# Reading a nanobody interface on A3DCH1, one substitution at a time

The surface this nanobody covers on its target, the protein with UniProt accession A3DCH1, is a patch of beta strands bordered by loops. It mixes aromatic rings with acidic and basic side chains, and the nanobody meets it with all three of its binding loops (CDR1, CDR2 and CDR3) and part of its framework.

Target sequence: NDLLYERTFDEGLCFPWHTCEDSGGKCDFAVVDVPGEPGNKAFRLTVIDKGQNKWSVQMRHRGITLEQGHTYTVRFTIWSDKSCRVYAKIGQMGEPYTEYWNNNWNPFNLTPGQKLTVEQNFTMNYPTDDTCEFTFHLGGELAAGTPYYVYLDDVSLYDP

Starting nanobody: QLQLVESGGGLVQPGGSLRLSCEASGFTFSDYSMYWYRQAPGKQRELVAFILSRGSSTYADSVKGRFTISRDNAKNTVYLQMNSLRPEDTAIYYCAKDRSVTWNTEEYWGKGTPVTVSS

Computed backbone of the complex, before any changes:
Amino acid sequence: NDLLYERTFDEGLCFPWHTCEDSGGKCDFAVVDVPGEPGNKAFRLTVIDKGQNKWSVQMRHRGITLEQGHTYTVRFTIWSDKSCRVYAKIGQMGEPYTEYWNNNWNPFNLTPGQKLTVEQNFTMNYPTDDTCEFTFHLGGELAAGTPYYVYLDDVSLYDP
Amino acid sequence: QLQLVESGGGLVQPGGSLRLSCEASGFTFSDYSMYWYRQAPGKQRELVAFILSRGSSTYADSVKGRFTISRDNAKNTVYLQMNSLRPEDTAIYYCAKDRSVTWNTEEYWGKGTPVTVSS
Repeated sequence: NDLLYERTFDEGLCFPWHTCEDSGGKCDFAVVDVPGEPGNKAFRLTVIDKGQNKWSVQMRHRGITLEQGHTYTVRFTIWSDKSCRVYAKIGQMGEPYTEYWNNNWNPFNLTPGQKLTVEQNFTMNYPTDDTCEFTFHLGGELAAGTPYYVYLDDVSLYDP
Repeated sequence: QLQLVESGGGLVQPGGSLRLSCEASGFTFSDYSMYWYRQAPGKQRELVAFILSRGSSTYADSVKGRFTISRDNAKNTVYLQMNSLRPEDTAIYYCAKDRSVTWNTEEYWGKGTPVTVSS
């Protein structure tokens, strides 16, 4: 029922979550312990260079099929050590990059010291599409002063 | 004009090795992470490995320990060294730069390089 193959990172694995550098973006990644939470790990992206575009630094999960008429629940916890923005979306991984969920086109604001937990529903009103990805854009104008960390944990795309 | 041209595939016996190459042109190669995908008949295209501009990489569990991705930024080339090949590695292998490749139609995916592992 969940479309994601890696959701908690607690075994120290991140694949198929991966990162993207585009148009001068630079990043690194690791799976790390969450301080004060024994047994809990998170995916940590290091933003090293914001690049030219919002999409120049990404963390993402591919291999997603969205079925027409289904209503999905999107959930994740995300935080950073700096004030930055993140544009989260679920959509096509290639041209024309149709976005099926994107928080109504609004980036999320991250505040240092505060974990943000997001839970939303959306209905797939387009024809079934097996070219989808769940991605977080962190580059360009979204970024804070580099370098800094962004953490992702407890991420889910649930089809009841 | 952006191009990614895969080569190095072929027919190989189980346990054998192949080295795939992908030559890139038309963009500043060192500004981008690079990816290898594969597609077996009747299956979805899947990510096999990726490599960041500075060399950090990871792999799908099914190939970890057997495949090595590498890049040569001076030659605009990404490689996939495939060792201990198994019949289930049979697929067409594609390299990608991400936003330079259209995932939605066969017209926009290049030909890839076919790999067949059989006795």

All structures and binding outcomes here come from computation, not measurement. Residues are numbered sequentially along each chain, without an antibody numbering scheme.

In the starting model, CDR1 lies along the target's Glu21 to Lys26, CDR2 covers its Phe29 and nearby strand residues, and CDR3 reaches its Trp55, Arg60, Arg62 and Tyr97. Each mutant carries one substitution and is compared with the parent sequence, meaning the best design up to that point.

## CDR3 and the target's loops

What happens when N104A trims an asparagine in the binder's CDR3 to alanine?

Result: Predicted binding is essentially unchanged, and the parent sequence stays. The binder's Asn104 has no steady partner, and alanine only grazes the target's Gly94. Elsewhere, CDR2 gains some packing while hydrogen bonds in and near CDR1 disappear. The asparagine's amide group seems dispensable.

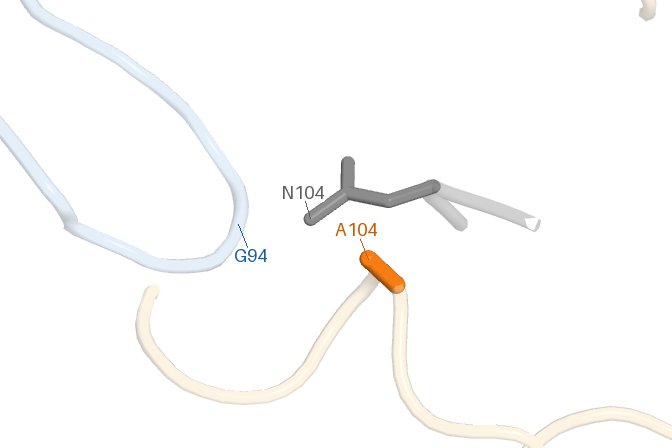
N104A near the target's Gly94, with the old binder laid onto the new pose, the old side chain in gray, the new one in orange and the target's residues in blue. Throughout, dashed lines are the polar contacts of just the one model drawn; the description keeps to bonds found in a majority of the models.

How does R99Y, which exchanges a CDR3 arginine for tyrosine, affect the nanobody?

Result: This mutant is expected to be a weaker binder and is set aside. The binder's Arg99 rests against the target's Trp55 and Tyr97, despite the like charge of target Lys89 nearby. Tyrosine instead lies against the target's Arg62 and hydrogen bonds to it through the backbone. The pose shifts, and the binder's Tyr37 loses its own bond to that arginine. Arginine's long chain and flat, charged tip suit aromatic neighbours, so giving up that arrangement may explain the cost.

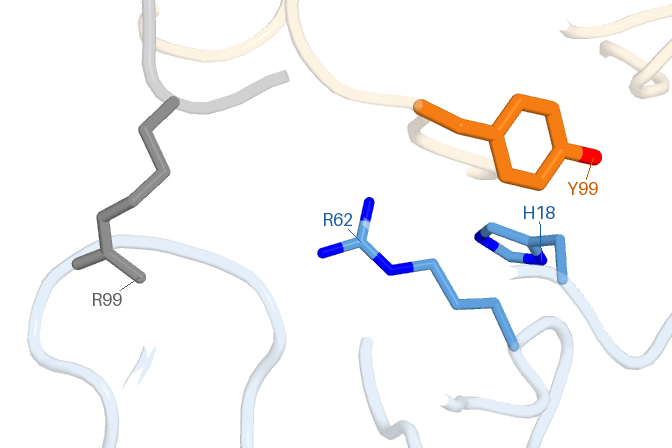
R99Y with the target's His18 and Arg62, the old binder superimposed on the new pose.

Does a positive charge in CDR3, introduced by N104K, make a difference?

Result: The mutant is expected to bind about as well as the parent sequence, which is retained. Where asparagine has no lasting contact, lysine just brushes the target's Thr131. As the pose shifts, binder Arg99 gains a hydrogen bond to target Tyr97, while binder Asp98 loses its salt bridge to target Arg62. These changes may roughly cancel.

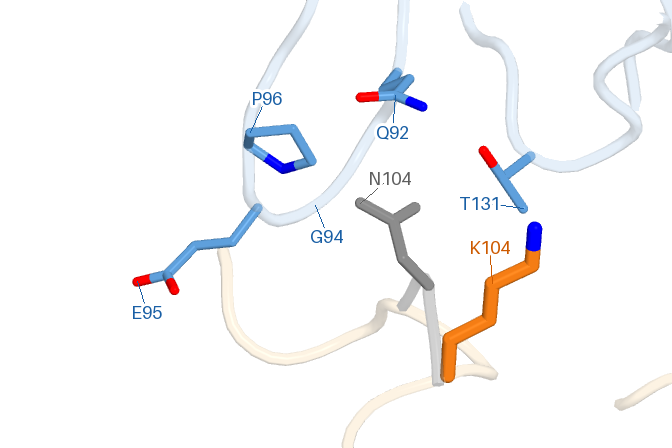
N104K among the target's Gln92, Gly94, Glu95, Pro96 and Thr131.

What about N104G, which removes that side chain altogether?

Result: A stronger binder is expected, and this mutant becomes the parent sequence. Unlike asparagine, the binder's Gly104 forms a backbone hydrogen bond to the target's Trp55. The pose shifts, and binder Ser100 gains hydrogen bonds to target Asp22 and Ser23, while CDR1 gives up bonds to the same target loop. Since neither alanine nor lysine helps here, the benefit plausibly comes from backbone conformations that only glycine adopts easily.

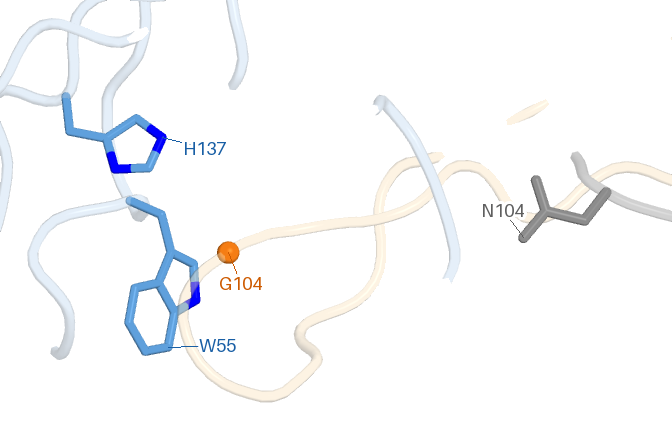
N104G beside the target's Trp55 and His137, with the old binder overlaid on the new pose.

With glycine in place, what does T102K, a threonine-to-lysine substitution in CDR3, do?

Result: Expected binding holds steady, and the substitution is not kept. The binder's Thr102 has no consistent target contact, and lysine only skims the target's Trp55. A salt bridge appears between binder Arg54 and target Asp28, but contacts around CDR1 are lost, including the packing of binder Tyr32 against target Asp22.

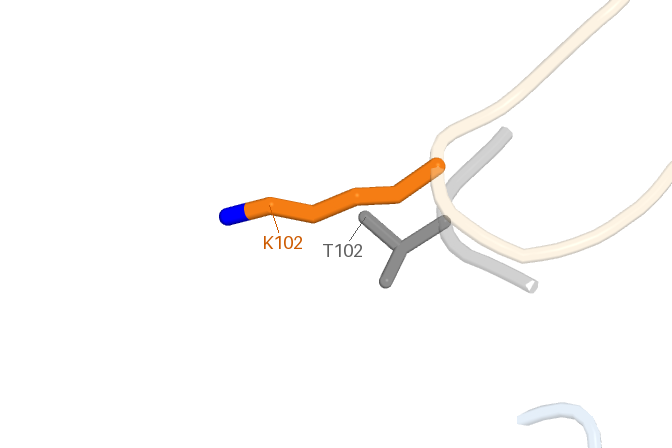
T102K, with no target residue close enough to be drawn.

How does T102S fare, keeping the hydroxyl at this binder position but dropping the methyl group?

Result: The mutant is predicted to be neither a stronger nor a weaker binder, so threonine stays. Serine adds only a glancing contact with the target's Trp55, and the same contacts around CDR1 disappear as with lysine. Such different side chains giving similar results suggests that this position contributes little by touching the target.

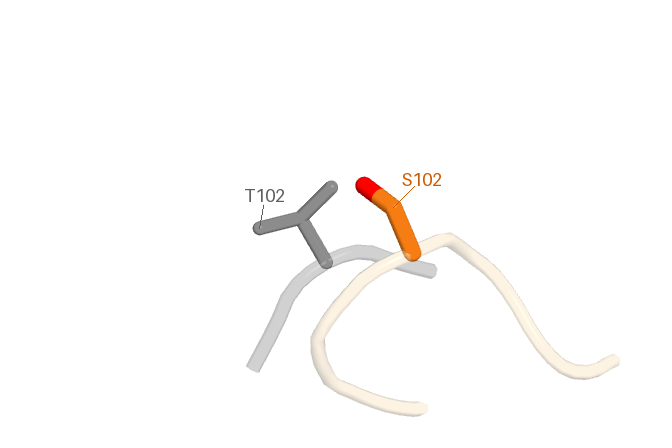
T102S, shown without target residues because none lies close enough.

## CDR1 and the middle of CDR3

What follows when D31K reverses a charge in the binder's CDR1?

Result: This mutant is expected to be a far weaker binder and is dropped. In the parent sequence, binder Asp31 forms a salt bridge with the target's Lys26. The substitution would put two positive charges together, a likely reason for the loss. The mutant cannot be placed reliably on the target, however, so its contacts are unknown.

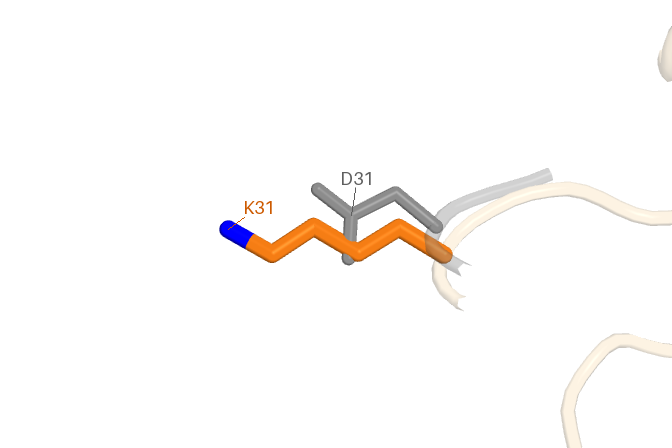
D31K with the old binder laid onto the new pose and no target residue near enough to draw.

What is the effect of T102P, which puts proline in the middle of CDR3?

Result: The prediction is a far stronger binder, and T102P joins N104G in the parent sequence. Neither threonine nor proline touches the target steadily, so contacts do not explain the gain. Proline's ring restricts the backbone and may hold CDR3 in a shape suited to binding. That inference fits the neutral results for lysine and serine, which impose no such restriction.

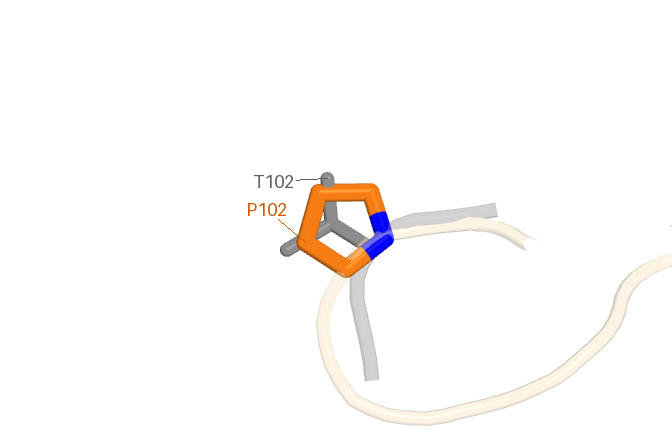
T102P, with no target residue within drawing distance.

How does the nanobody respond to Y32K, which replaces a CDR1 tyrosine with lysine?

Result: A much weaker binder is expected, so tyrosine remains. The binder's Tyr32 lies against the target's Asp22. Lysine forms a salt bridge with that aspartate and a hydrogen bond to the backbone of target Glu21, which looks attractive in isolation. Yet the binder's Ser30 and Ser33 lose backbone hydrogen bonds to the target's Lys26 and Glu21, respectively. The ring may help support CDR1's shape, though the contacts alone do not account for so large a drop.

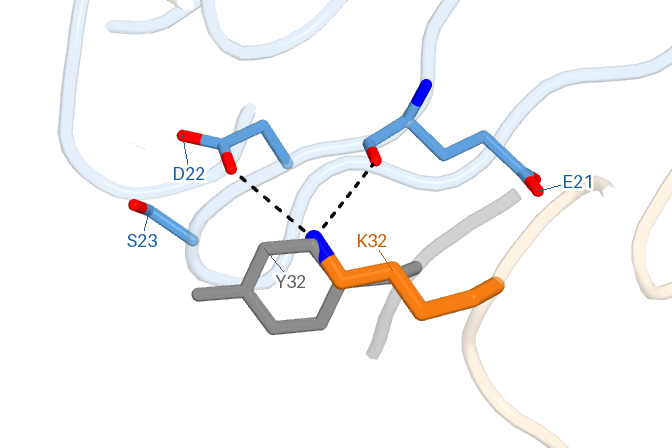
Y32K next to the target's Glu21, Asp22 and Ser23.

## CDR2 and the target's strands

What does L52A, shortening a CDR2 leucine to alanine, do?

Result: The mutant is expected to be a stronger binder and takes over as the parent sequence. The binder's Leu52 touches the target's Glu21, Cys27, Asp28 and Phe29, whereas alanine reaches only Phe29. Around it, binder Arg54 now leans on target Asp28, binder Ser56 bonds to the backbone of target Phe29, and binder Ser33 bonds to the side chain of target Glu21, although CDR1 loses other contacts. A smaller residue may let its neighbours settle closer to these partly polar strands.

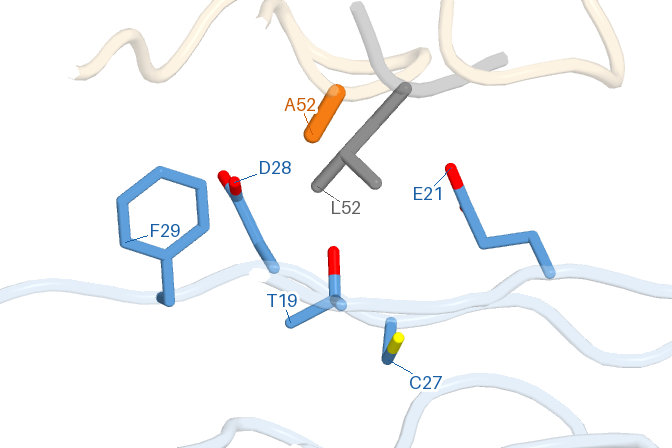
L52A facing the target's Thr19, Glu21, Cys27, Asp28 and Phe29.

And T58L, which swaps a CDR2 threonine for leucine?

Result: Predicted binding is slightly weaker, and the parent sequence stands. The binder's Thr58 touches the target's Phe29 and hydrogen bonds to the backbone of its Phe15. Leucine spreads across the target's Cys14, Phe15, His18 and Phe29 but has no hydroxyl to make that bond. Binder Lys64 also loses contact with target Leu13. The added packing apparently falls just short of repaying these losses.

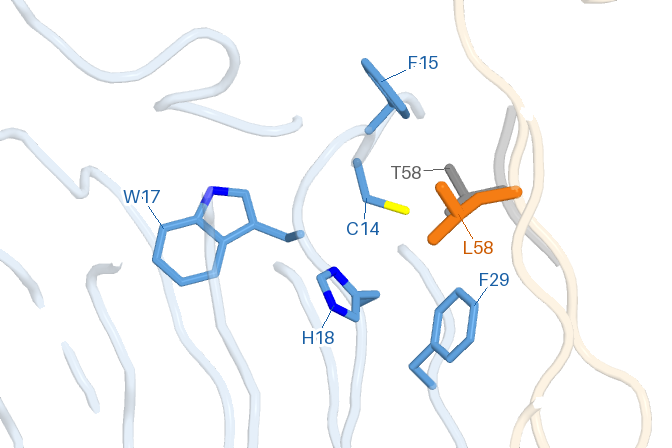
T58L with the target's Cys14, Phe15, Trp17, His18 and Phe29.

## CDR3 near the target's Arg60 and Tyr97

What happens when D98W turns a CDR3 aspartate into tryptophan?

Result: The substitution is expected to give a far weaker binder and is not carried forward. The binder's Asp98 sits against the target's Cys20 and forms a salt bridge with its Arg60. Tryptophan removes the charge and adds considerable bulk, and either could be responsible. No trustworthy pose emerges for the mutant to help tell them apart.

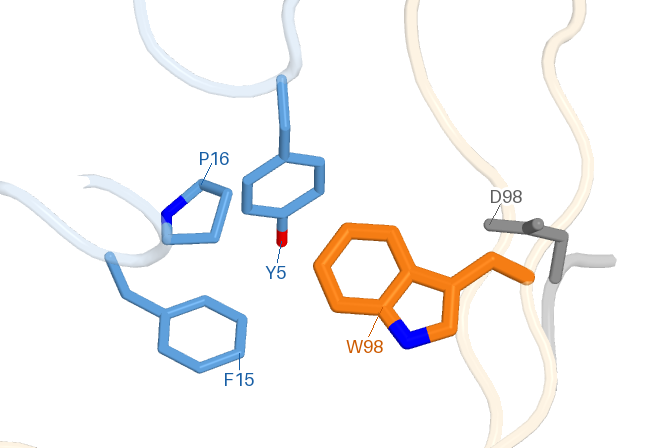
D98W with the target's Tyr5, Phe15 and Pro16, the old binder overlaid on the new pose.

Does V101S, exchanging a CDR3 valine for polar serine, change the picture?

Result: Binding is expected to be much the same, so valine stays. The binder's Val101 rests on the target's Tyr97, and serine preserves that contact while adding a hydrogen bond to it. A new hydrogen bond need not bring a net gain, since both partners must give up bonds to water, and that may be the case here.

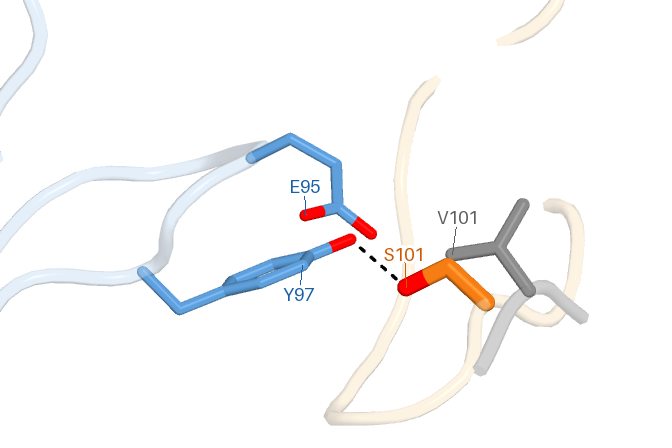
V101S beside the target's Glu95 and Tyr97.

How about V101W, which puts tryptophan at the same binder position?

Result: This one is expected to be a far weaker binder, leaving the parent sequence unchanged. Tryptophan keeps valine's contact with the target's Tyr97 and adds packing and a backbone hydrogen bond to its Trp55. Other contacts form too, but the binder's Ala52, Arg54 and Asp98 lose their packing against the target's Phe29, Asp28 and Cys20, respectively. With valine and serine both tolerated, the likely problem is bulk that disturbs the fit along the strands.

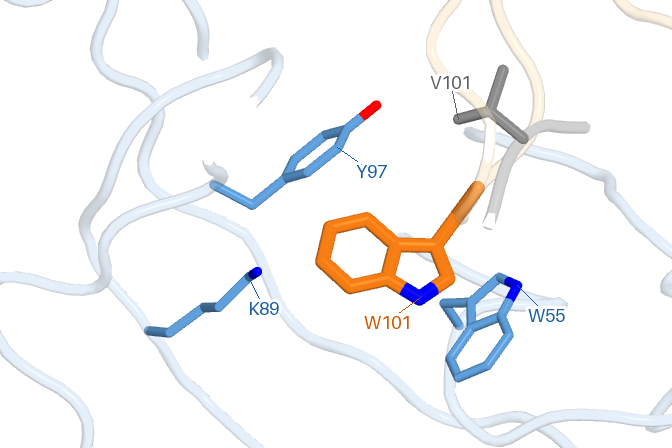
V101W with the target's Trp55, Lys89 and Tyr97, the old binder superimposed on the new pose.

## The whole interface

The best design of the series carries L52A, T102P and N104G. It is expected to be a far stronger binder than the starting nanobody, and its interface is modelled with confidence.

Final nanobody: QLQLVESGGGLVQPGGSLRLSCEASGFTFSDYSMYWYRQAPGKQRELVAFIASRGSSTYADSVKGRFTISRDNAKNTVYLQMNSLRPEDTAIYYCAKDRSVPWGTEEYWGKGTPVTVSS

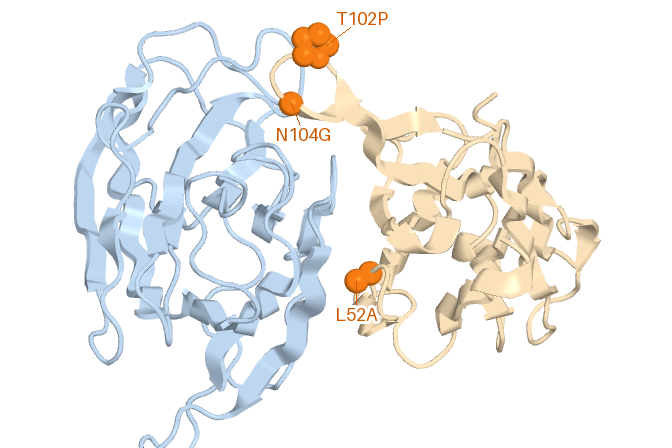
The final complex, with the target in pale blue, the binder in pale orange and the side chains that differ from the start as orange spheres.

On the target's strands, the predictions favor a combination of aromatic packing and small side chains. The binder's Tyr35, Leu47 and Phe50 cover the target's Phe15, His18 and Phe29 between them, while binder Ser33, Ser53 and Ser56 supply hydrogen bonds to target Glu21 or Asp28, though none of these positions is varied here. Within CDR2, alanine is preferred over leucine at position 52, and threonine narrowly over leucine at 58.

The predictions also favor acidic residues opposite the target's positive charges: binder Asp31 facing target Lys26, and binder Asp98 facing target Arg60. In CDR3, they favor proline at 102 and glycine at 104, probably for backbone shape, and a compact residue at 101 against the target's Tyr97. Binder positions 32 and 99 are best left as tyrosine and arginine among the options tried, even though neither has a steady contact in the final model. The binder substitutions they disfavor most clearly are lysine at 31 or 32, tryptophan at 98 or 101 and, less severely, tyrosine at 99.